# Nanobody mutations at the surface of 2-iminobutanoate/2-iminopropanoate deaminase

Target, 2-iminobutanoate/2-iminopropanoate deaminase: MFEVIDTGADPSDVPVSEAVRAGGLFWSVHVSEDPVTGEPVFGDIETQARRTLQNLEIAIRAAGGSLANVVQMQVFLTERADAPGMNRIYTEFFREPYPVRATVVVKELITPGLRIEVLAHAVLDSA

Starting nanobody (VHH): EVQLVESGGGLVQPGGSLRLSCVGSGRNISSYSMGWYRQAPGQEPEFLARIRTNGKIYYADSVKGRFTISRDLAKSTVYLQMDYLKPEDTAVYYCNARLSPFSFWAWGQGTQVTVSS

A model of the two together, with the target as the first chain:
Amino acid sequence: MFEVIDTGADPSDVPVSEAVRAGGLFWSVHVSEDPVTGEPVFGDIETQARRTLQNLEIAIRAAGGSLANVVQMQVFLTERADAPGMNRIYTEFFREPYPVRATVVVKELITPGLRIEVLAHAVLDSA
Amino acid sequence: EVQLVESGGGLVQPGGSLRLSCVGSGRNISSYSMGWYRQAPGQEPEFLARIRTNGKIYYADSVKGRFTISRDLAKSTVYLQMDYLKPEDTAVYYCNARLSPFSFWAWGQGTQVTVSS
């Protein structure tokens, strides 16, 4: 049905796949955490956004793609004031043509102290 | 829901040792990835060590070689042995039980460790 992408993370202890693919489609979810151990990486929005998007890049490269394959992003922030800093980092990873994106502010993320979470959807196979 | 209580903190001279304990109740810790963090005033929490349900152990570089995490599942207890303590190790130490990278963490109340002459 779908294939779980081996991103190099230790997947035990969690009922969640970080990244999956099916028929040339890719889905992933990322927060500010160490890509191997899963320990939170705290800090300001620029620190957390960078770590989060680096984790996306690791995952999509493990699936054989690149960030250019990403067609949709959902960005969850915990503070409206963080949007400019997140966008500054975002443009280090994405360039024209940009994927579609929803950006919303939520009350909090599940792990206290984390400021950003992203869901990504990509098309890995042009066929 | 697991409830966590730390103990074993206190005042110690530089170069000394302490062993922290974290007892889990409500549920045995065997089902959880157990870890230790510390926080000094005005700083972000710092990861120290984790022992996963399968027994795999991780340490932060700042404490590797000086700190040792272990557990006794029969006692539902995780330990942090801290050797060669330095003034910069002064902090409140917390244990936690990790339920998922995207789910709730159970945290203890913390135990103060002070390293001072």

The site consists mostly of loops that mix acidic and nonpolar residues. Target D10 meets binder R52, K56 and Y58, while target E39 meets binder Y37, F47, R50 and R98. In the binder's CDR3 loop, F102, F104 and W105 rest against target V16, I110 and the P40/T111 pair, respectively. Numbering is sequential along each chain and follows no antibody scheme.

All structures and binding effects here are computed, not measured.

## Trial 1: L99K

L99K appears inconsequential for predicted binding. Binder L99 only grazes target D13, and lysine finds no stable partner despite that nearby acid. The starting design remains the running best.

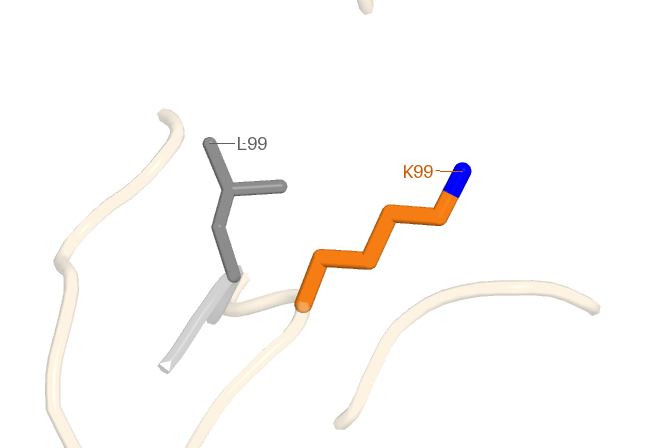
L99K, with the old side chain gray and the new one orange; target residues, blue in other close-ups, are too distant to be drawn. Each close-up shows one of several predicted models, with close polar atoms joined by dashes; the text goes by what most predictions agree on, which may be fewer bonds.

## Trial 2: L99W

The L99W variant shows essentially unchanged binding in the prediction. Tryptophan gives up the marginal contact with target D13 and settles against nothing else. Binder S100 and W105 gain packing against target D13 and P112, respectively, without evident benefit, and the mutation is not kept.

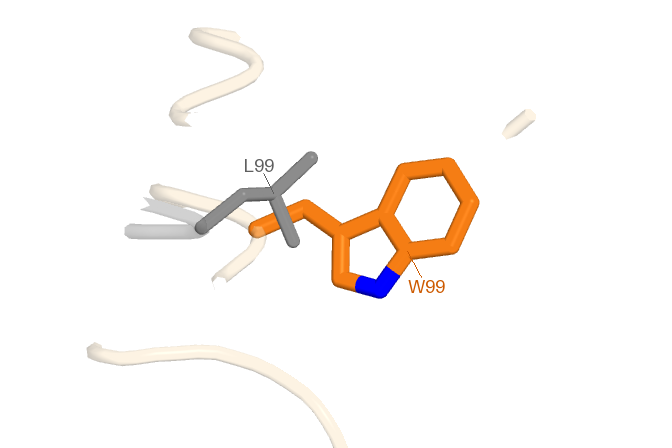
L99W, with no target residue near enough to be drawn.

## Trial 3: F104Y

Once F104Y is introduced, the modelled interaction persists at about the same strength. With the added hydroxyl, the ring no longer lies against target I110. Binder W105 also trades its hydrogen bond to target T111 for packing against P112. The lost contacts may be minor or compensated, and F104 stays.

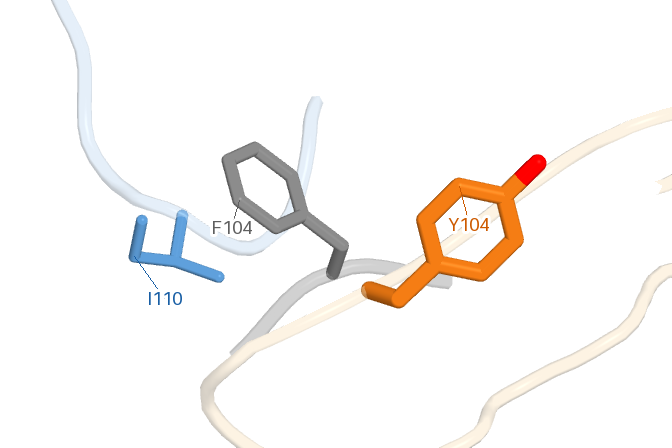
F104Y beside target I110.

## Trial 4: P101L

P101L appears beneficial to predicted binding. Proline only brushes target E33, whereas leucine sits among V31, E33, P40 and L114 and forms a backbone hydrogen bond to T111. Its CDR3 neighbors engage too: L99 reaches target V14, and F102 reaches target H30 and E117, although W105 loses its hydrogen bond to target T111.

Leucine probably buries nonpolar surface that proline cannot reach, and removing the proline ring also frees a backbone NH for hydrogen bonding. This variant becomes the running best.

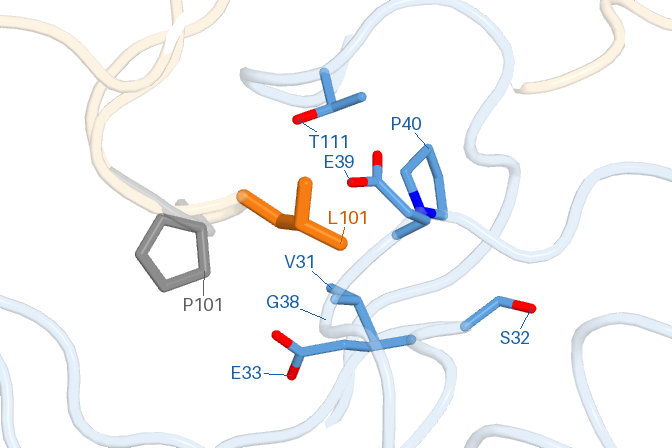
P101L among target residues including V31, E33, P40 and T111.

## Trial 5: R98L

The R98L variant shows poorer predicted binding. Binder R98, in CDR3, forms a salt bridge with target E39 and a hydrogen bond to the G38 backbone. A leucine side chain can supply neither and makes no lasting contact. The nanobody shifts, and binder K56 replaces R52 as the salt-bridge partner of target D10. R98 therefore seems to help anchor the pose, and it is retained.

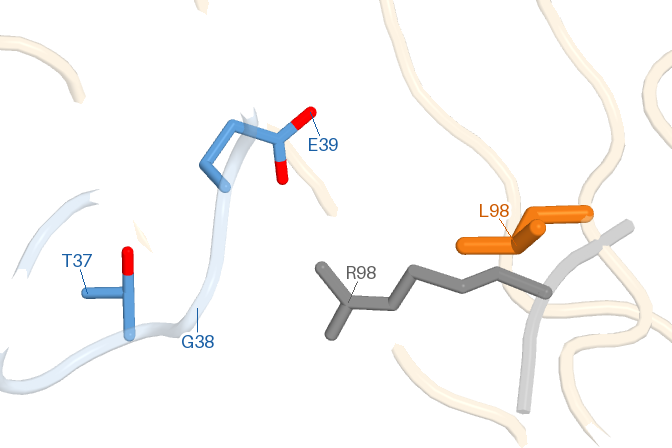
R98L beside target T37, G38 and E39.

## Trial 6: R98K and L101V

Once R98K and L101V are introduced, the predicted interaction weakens sharply. The variant cannot be placed reliably on the target, so no new contacts are available to explain the result. Lysine keeps the charge but lacks arginine's hydrogen-bonding geometry, and valine is shorter than leucine. Either change could matter, and neither is carried forward.

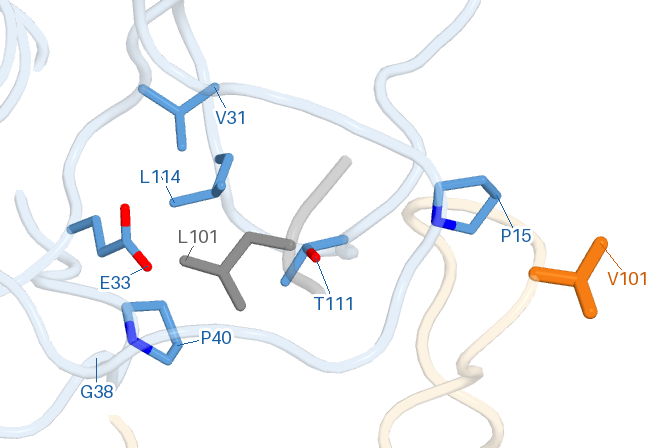
L101V, with the variant laid onto the earlier design's pose, near target V31, E33, P40, T111 and L114.

## Trial 7: L99K and L101Q

L99K with L101Q appears detrimental to modelled binding. Binder position 99 loses its packing against target V14, and Q101 leaves the pocket that leucine occupies, merely skimming target D13. The pose changes, breaking the salt bridge from binder R98 to target E39. A polar amide may suit the largely nonpolar pocket poorly, but the two effects are not separated. The running best stands.

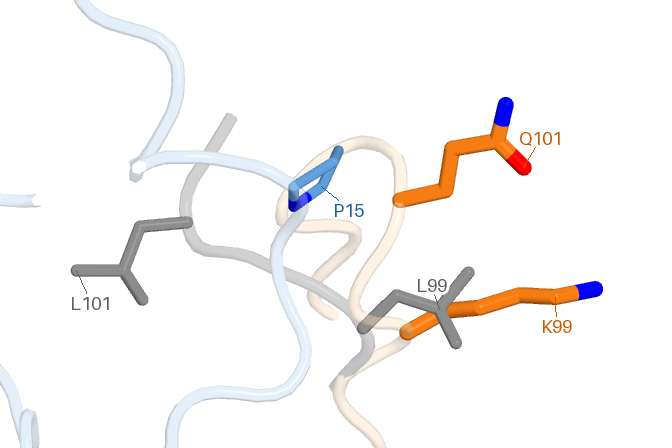
L101Q and L99K near target P15, with the old binder laid onto the new pose.

## Trial 8: W105N

The W105N variant shows poorer computed binding. The binder's tryptophan covers target P40, T111 and P112, whereas asparagine offers only a hydrogen bond to T111. New contacts elsewhere, including a salt bridge from binder K56 to target D10, do not make up the difference. This proline-flanked patch seems to prefer a broad nonpolar face to a small polar group, and the mutation is dropped.

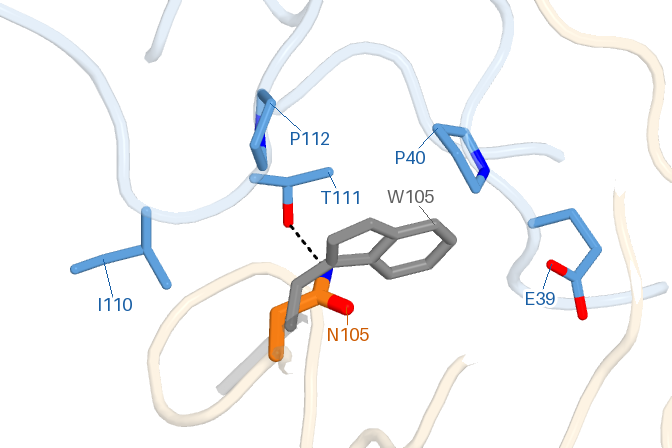
W105N beside target E39, P40, I110, T111 and P112.

## Trial 9: W105F

Once W105F is introduced, the predicted interaction strengthens. Phenylalanine keeps the packing against target P40 and T111 while releasing P112, and binder L101 now presses against target T111 as well. That L101 contact also arises with W105N, so it cannot alone explain the gain. A smaller aromatic ring may simply fit better while preserving nonpolar coverage. W105F joins P101L in the running best.

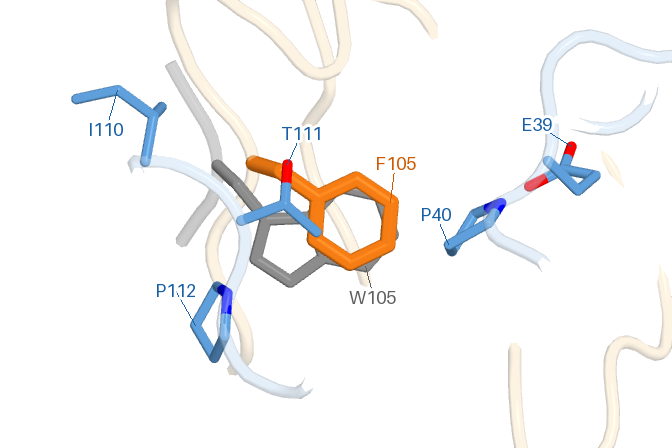
W105F beside target E39, P40, I110, T111 and P112.

## Trial 10: S100Y and L101V

S100Y with L101V appears strongly detrimental to predicted binding. In the running best, binder S100 lies against target V14 and L101 fills its pocket. Both replacements make only glancing contact with target D13 and V14. The nanobody moves, and binder F102 loses target V29 and H30. Tyrosine's bulk, valine's shorter reach or both may unseat the loop, and the pair is discarded.

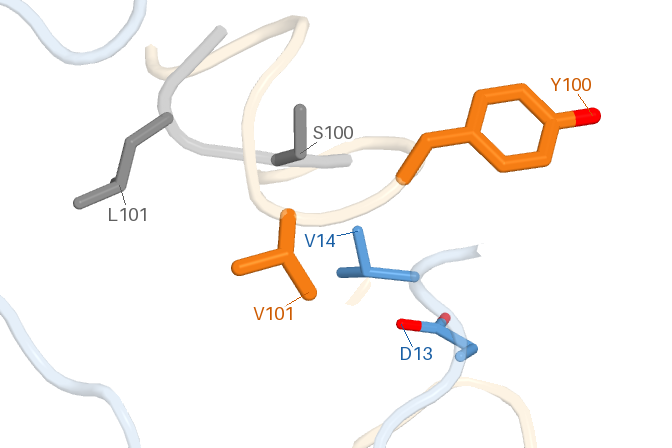
L101V and S100Y near target D13 and V14, with the old binder laid onto the new pose.

## Trial 11: L99N and L101M

The L99N and L101M variant shows poorer modelled binding. N99 loses leucine's faint contacts with target S12, D13 and V14, while M101 lies against target P15, away from the pocket. In the altered pose, binder R98 pairs with target E33 in place of E39. Nonpolar character alone may be insufficient at position 101, although L99N could share responsibility. Neither mutation is kept.

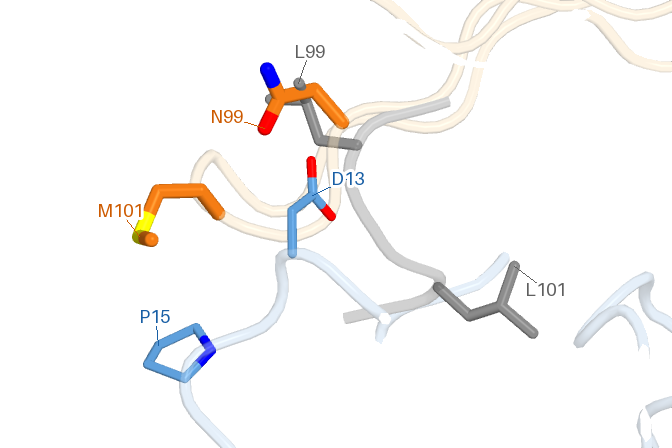
L101M and L99N near target D13 and P15, with the old binder laid onto the new pose.

## Trial 12: S103K

Once S103K is introduced, the computed interaction weakens greatly. Binder S103 lightly touches target V14 and I110. Lysine packs against V14, but the nanobody is displaced: binder L101 loses target V31, and the salt bridges from binder R52 and R98 to target D10 and E39 break. A long, charged side chain is probably hard to accommodate between these nonpolar residues. The running best is unchanged.

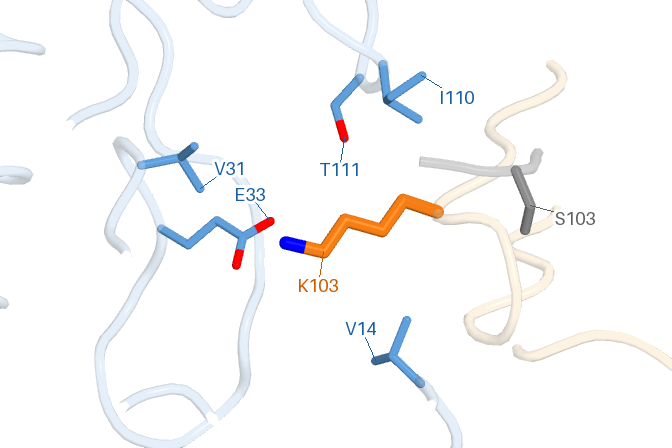
S103K near target V14, V31, E33, I110 and T111, with the old binder laid onto the new pose.

## Trial 13: L101R

L101R appears highly detrimental to predicted binding. Arginine still contacts target E33 and gains a salt bridge with E18, but it forfeits the packing against V31, P40, T111 and L114, along with the backbone hydrogen bond. Binder F102 also loses target E117. A new charge pair seems a poor substitute for leucine's close fit, and L101 stays.

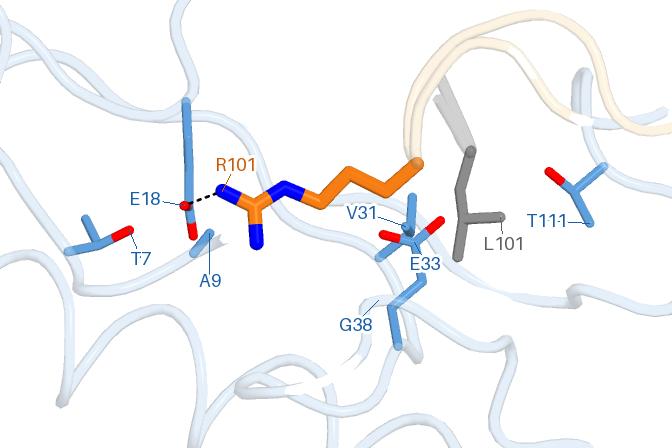
L101R among target residues including E18, V31, E33 and T111.

## Trial 14: L99K and S103V

The L99K and S103V variant shows much better predicted binding. Both binder positions move from marginal contact to packing, K99 against target V14 and V103 against V14 and V16, although binder L101 loses target L114.

Valine plausibly matches the two target valines without the length or charge of lysine at position 103. L99K alone is neutral in the starting design, which hints at a role for S103V, but the loop has since changed and S103V is not tested alone. The gain belongs to the pair, and both enter the running best.

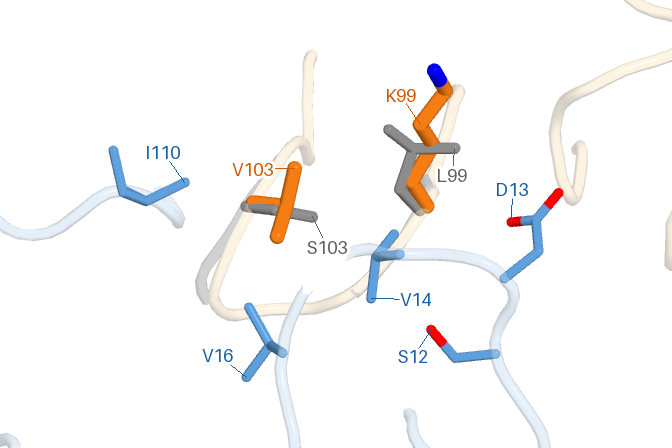
S103V and L99K beside target S12, D13, V14, V16 and I110.

## Trial 15: S100Y and F105L

Once S100Y and F105L are introduced, the modelled interaction weakens markedly. Y100 keeps serine's contact with target V14 and adds P15, but L105 only grazes target T111 and P112, losing phenylalanine's packing against P40 and T111. The pose shifts, separating binder K99 from target V14 and binder L101 from target V31. Added bulk at position 100, loss of the ring at 105 or both may be responsible. Neither mutation is retained.

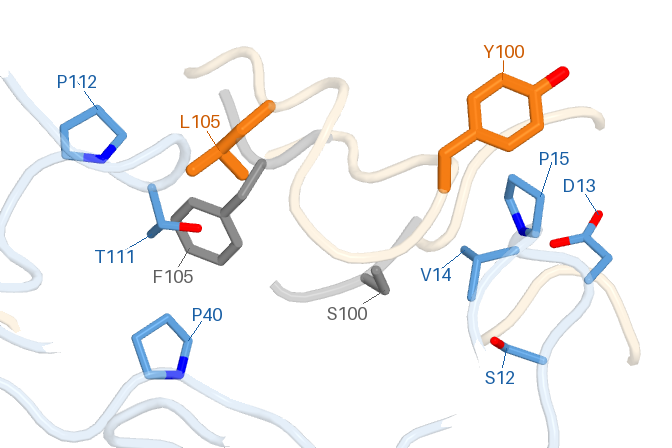
F105L and S100Y near target residues including V14, P15, P40, T111 and P112.

## The final design: L99K, P101L, S103V and W105F

The best design overall comes from trial 14. It is predicted to bind far better than the starting nanobody, and its interface is modelled with confidence.

Final nanobody: EVQLVESGGGLVQPGGSLRLSCVGSGRNISSYSMGWYRQAPGQEPEFLARIRTNGKIYYADSVKGRFTISRDLAKSTVYLQMDYLKPEDTAVYYCNARKSLFVFFAWGQGTQVTVSS

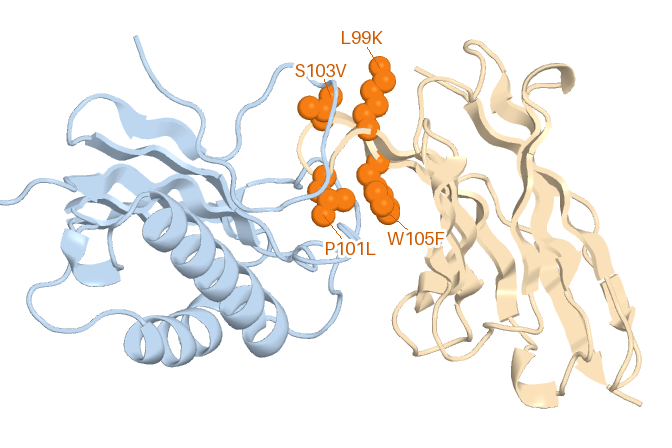
The whole final complex, with the target pale blue, the binder pale orange and the side chains changed by L99K, P101L, S103V and W105F as orange spheres.

## What the target wants from a binder

The predictions favor a closely fitted, largely nonpolar CDR3. Leucine at binder position 101 fills the pocket formed by target V31, E33, P40 and T111, while binder F102 lies against target E18, V29, H30, V31 and E117. A compact valine at 103, together with K99, covers the target's V14/V16 patch. At 105, an aromatic ring suits target P40 and T111, with phenylalanine preferred to tryptophan.

Around this core, the favored design meets the target's acids with arginines: binder R50 and R98 pair with E39, and binder R52 and R98 pair with D10. Of these arginines, only R98 is tested by mutation. The binder's framework extends the interface, with Y37 and F47 at target E39, and E44 and P45 at target F42.

The predictions disfavor long, positively charged side chains at binder positions 101 and 103, leucine at 98 and a small polar residue at 105. Valine, glutamine or methionine at 101, lysine at 98, asparagine at 99, tyrosine at 100 and leucine at 105 also warrant caution, although each is seen only in a pair. A new contact is not expected to help if it comes at the cost of the L101 packing or the R98 anchor.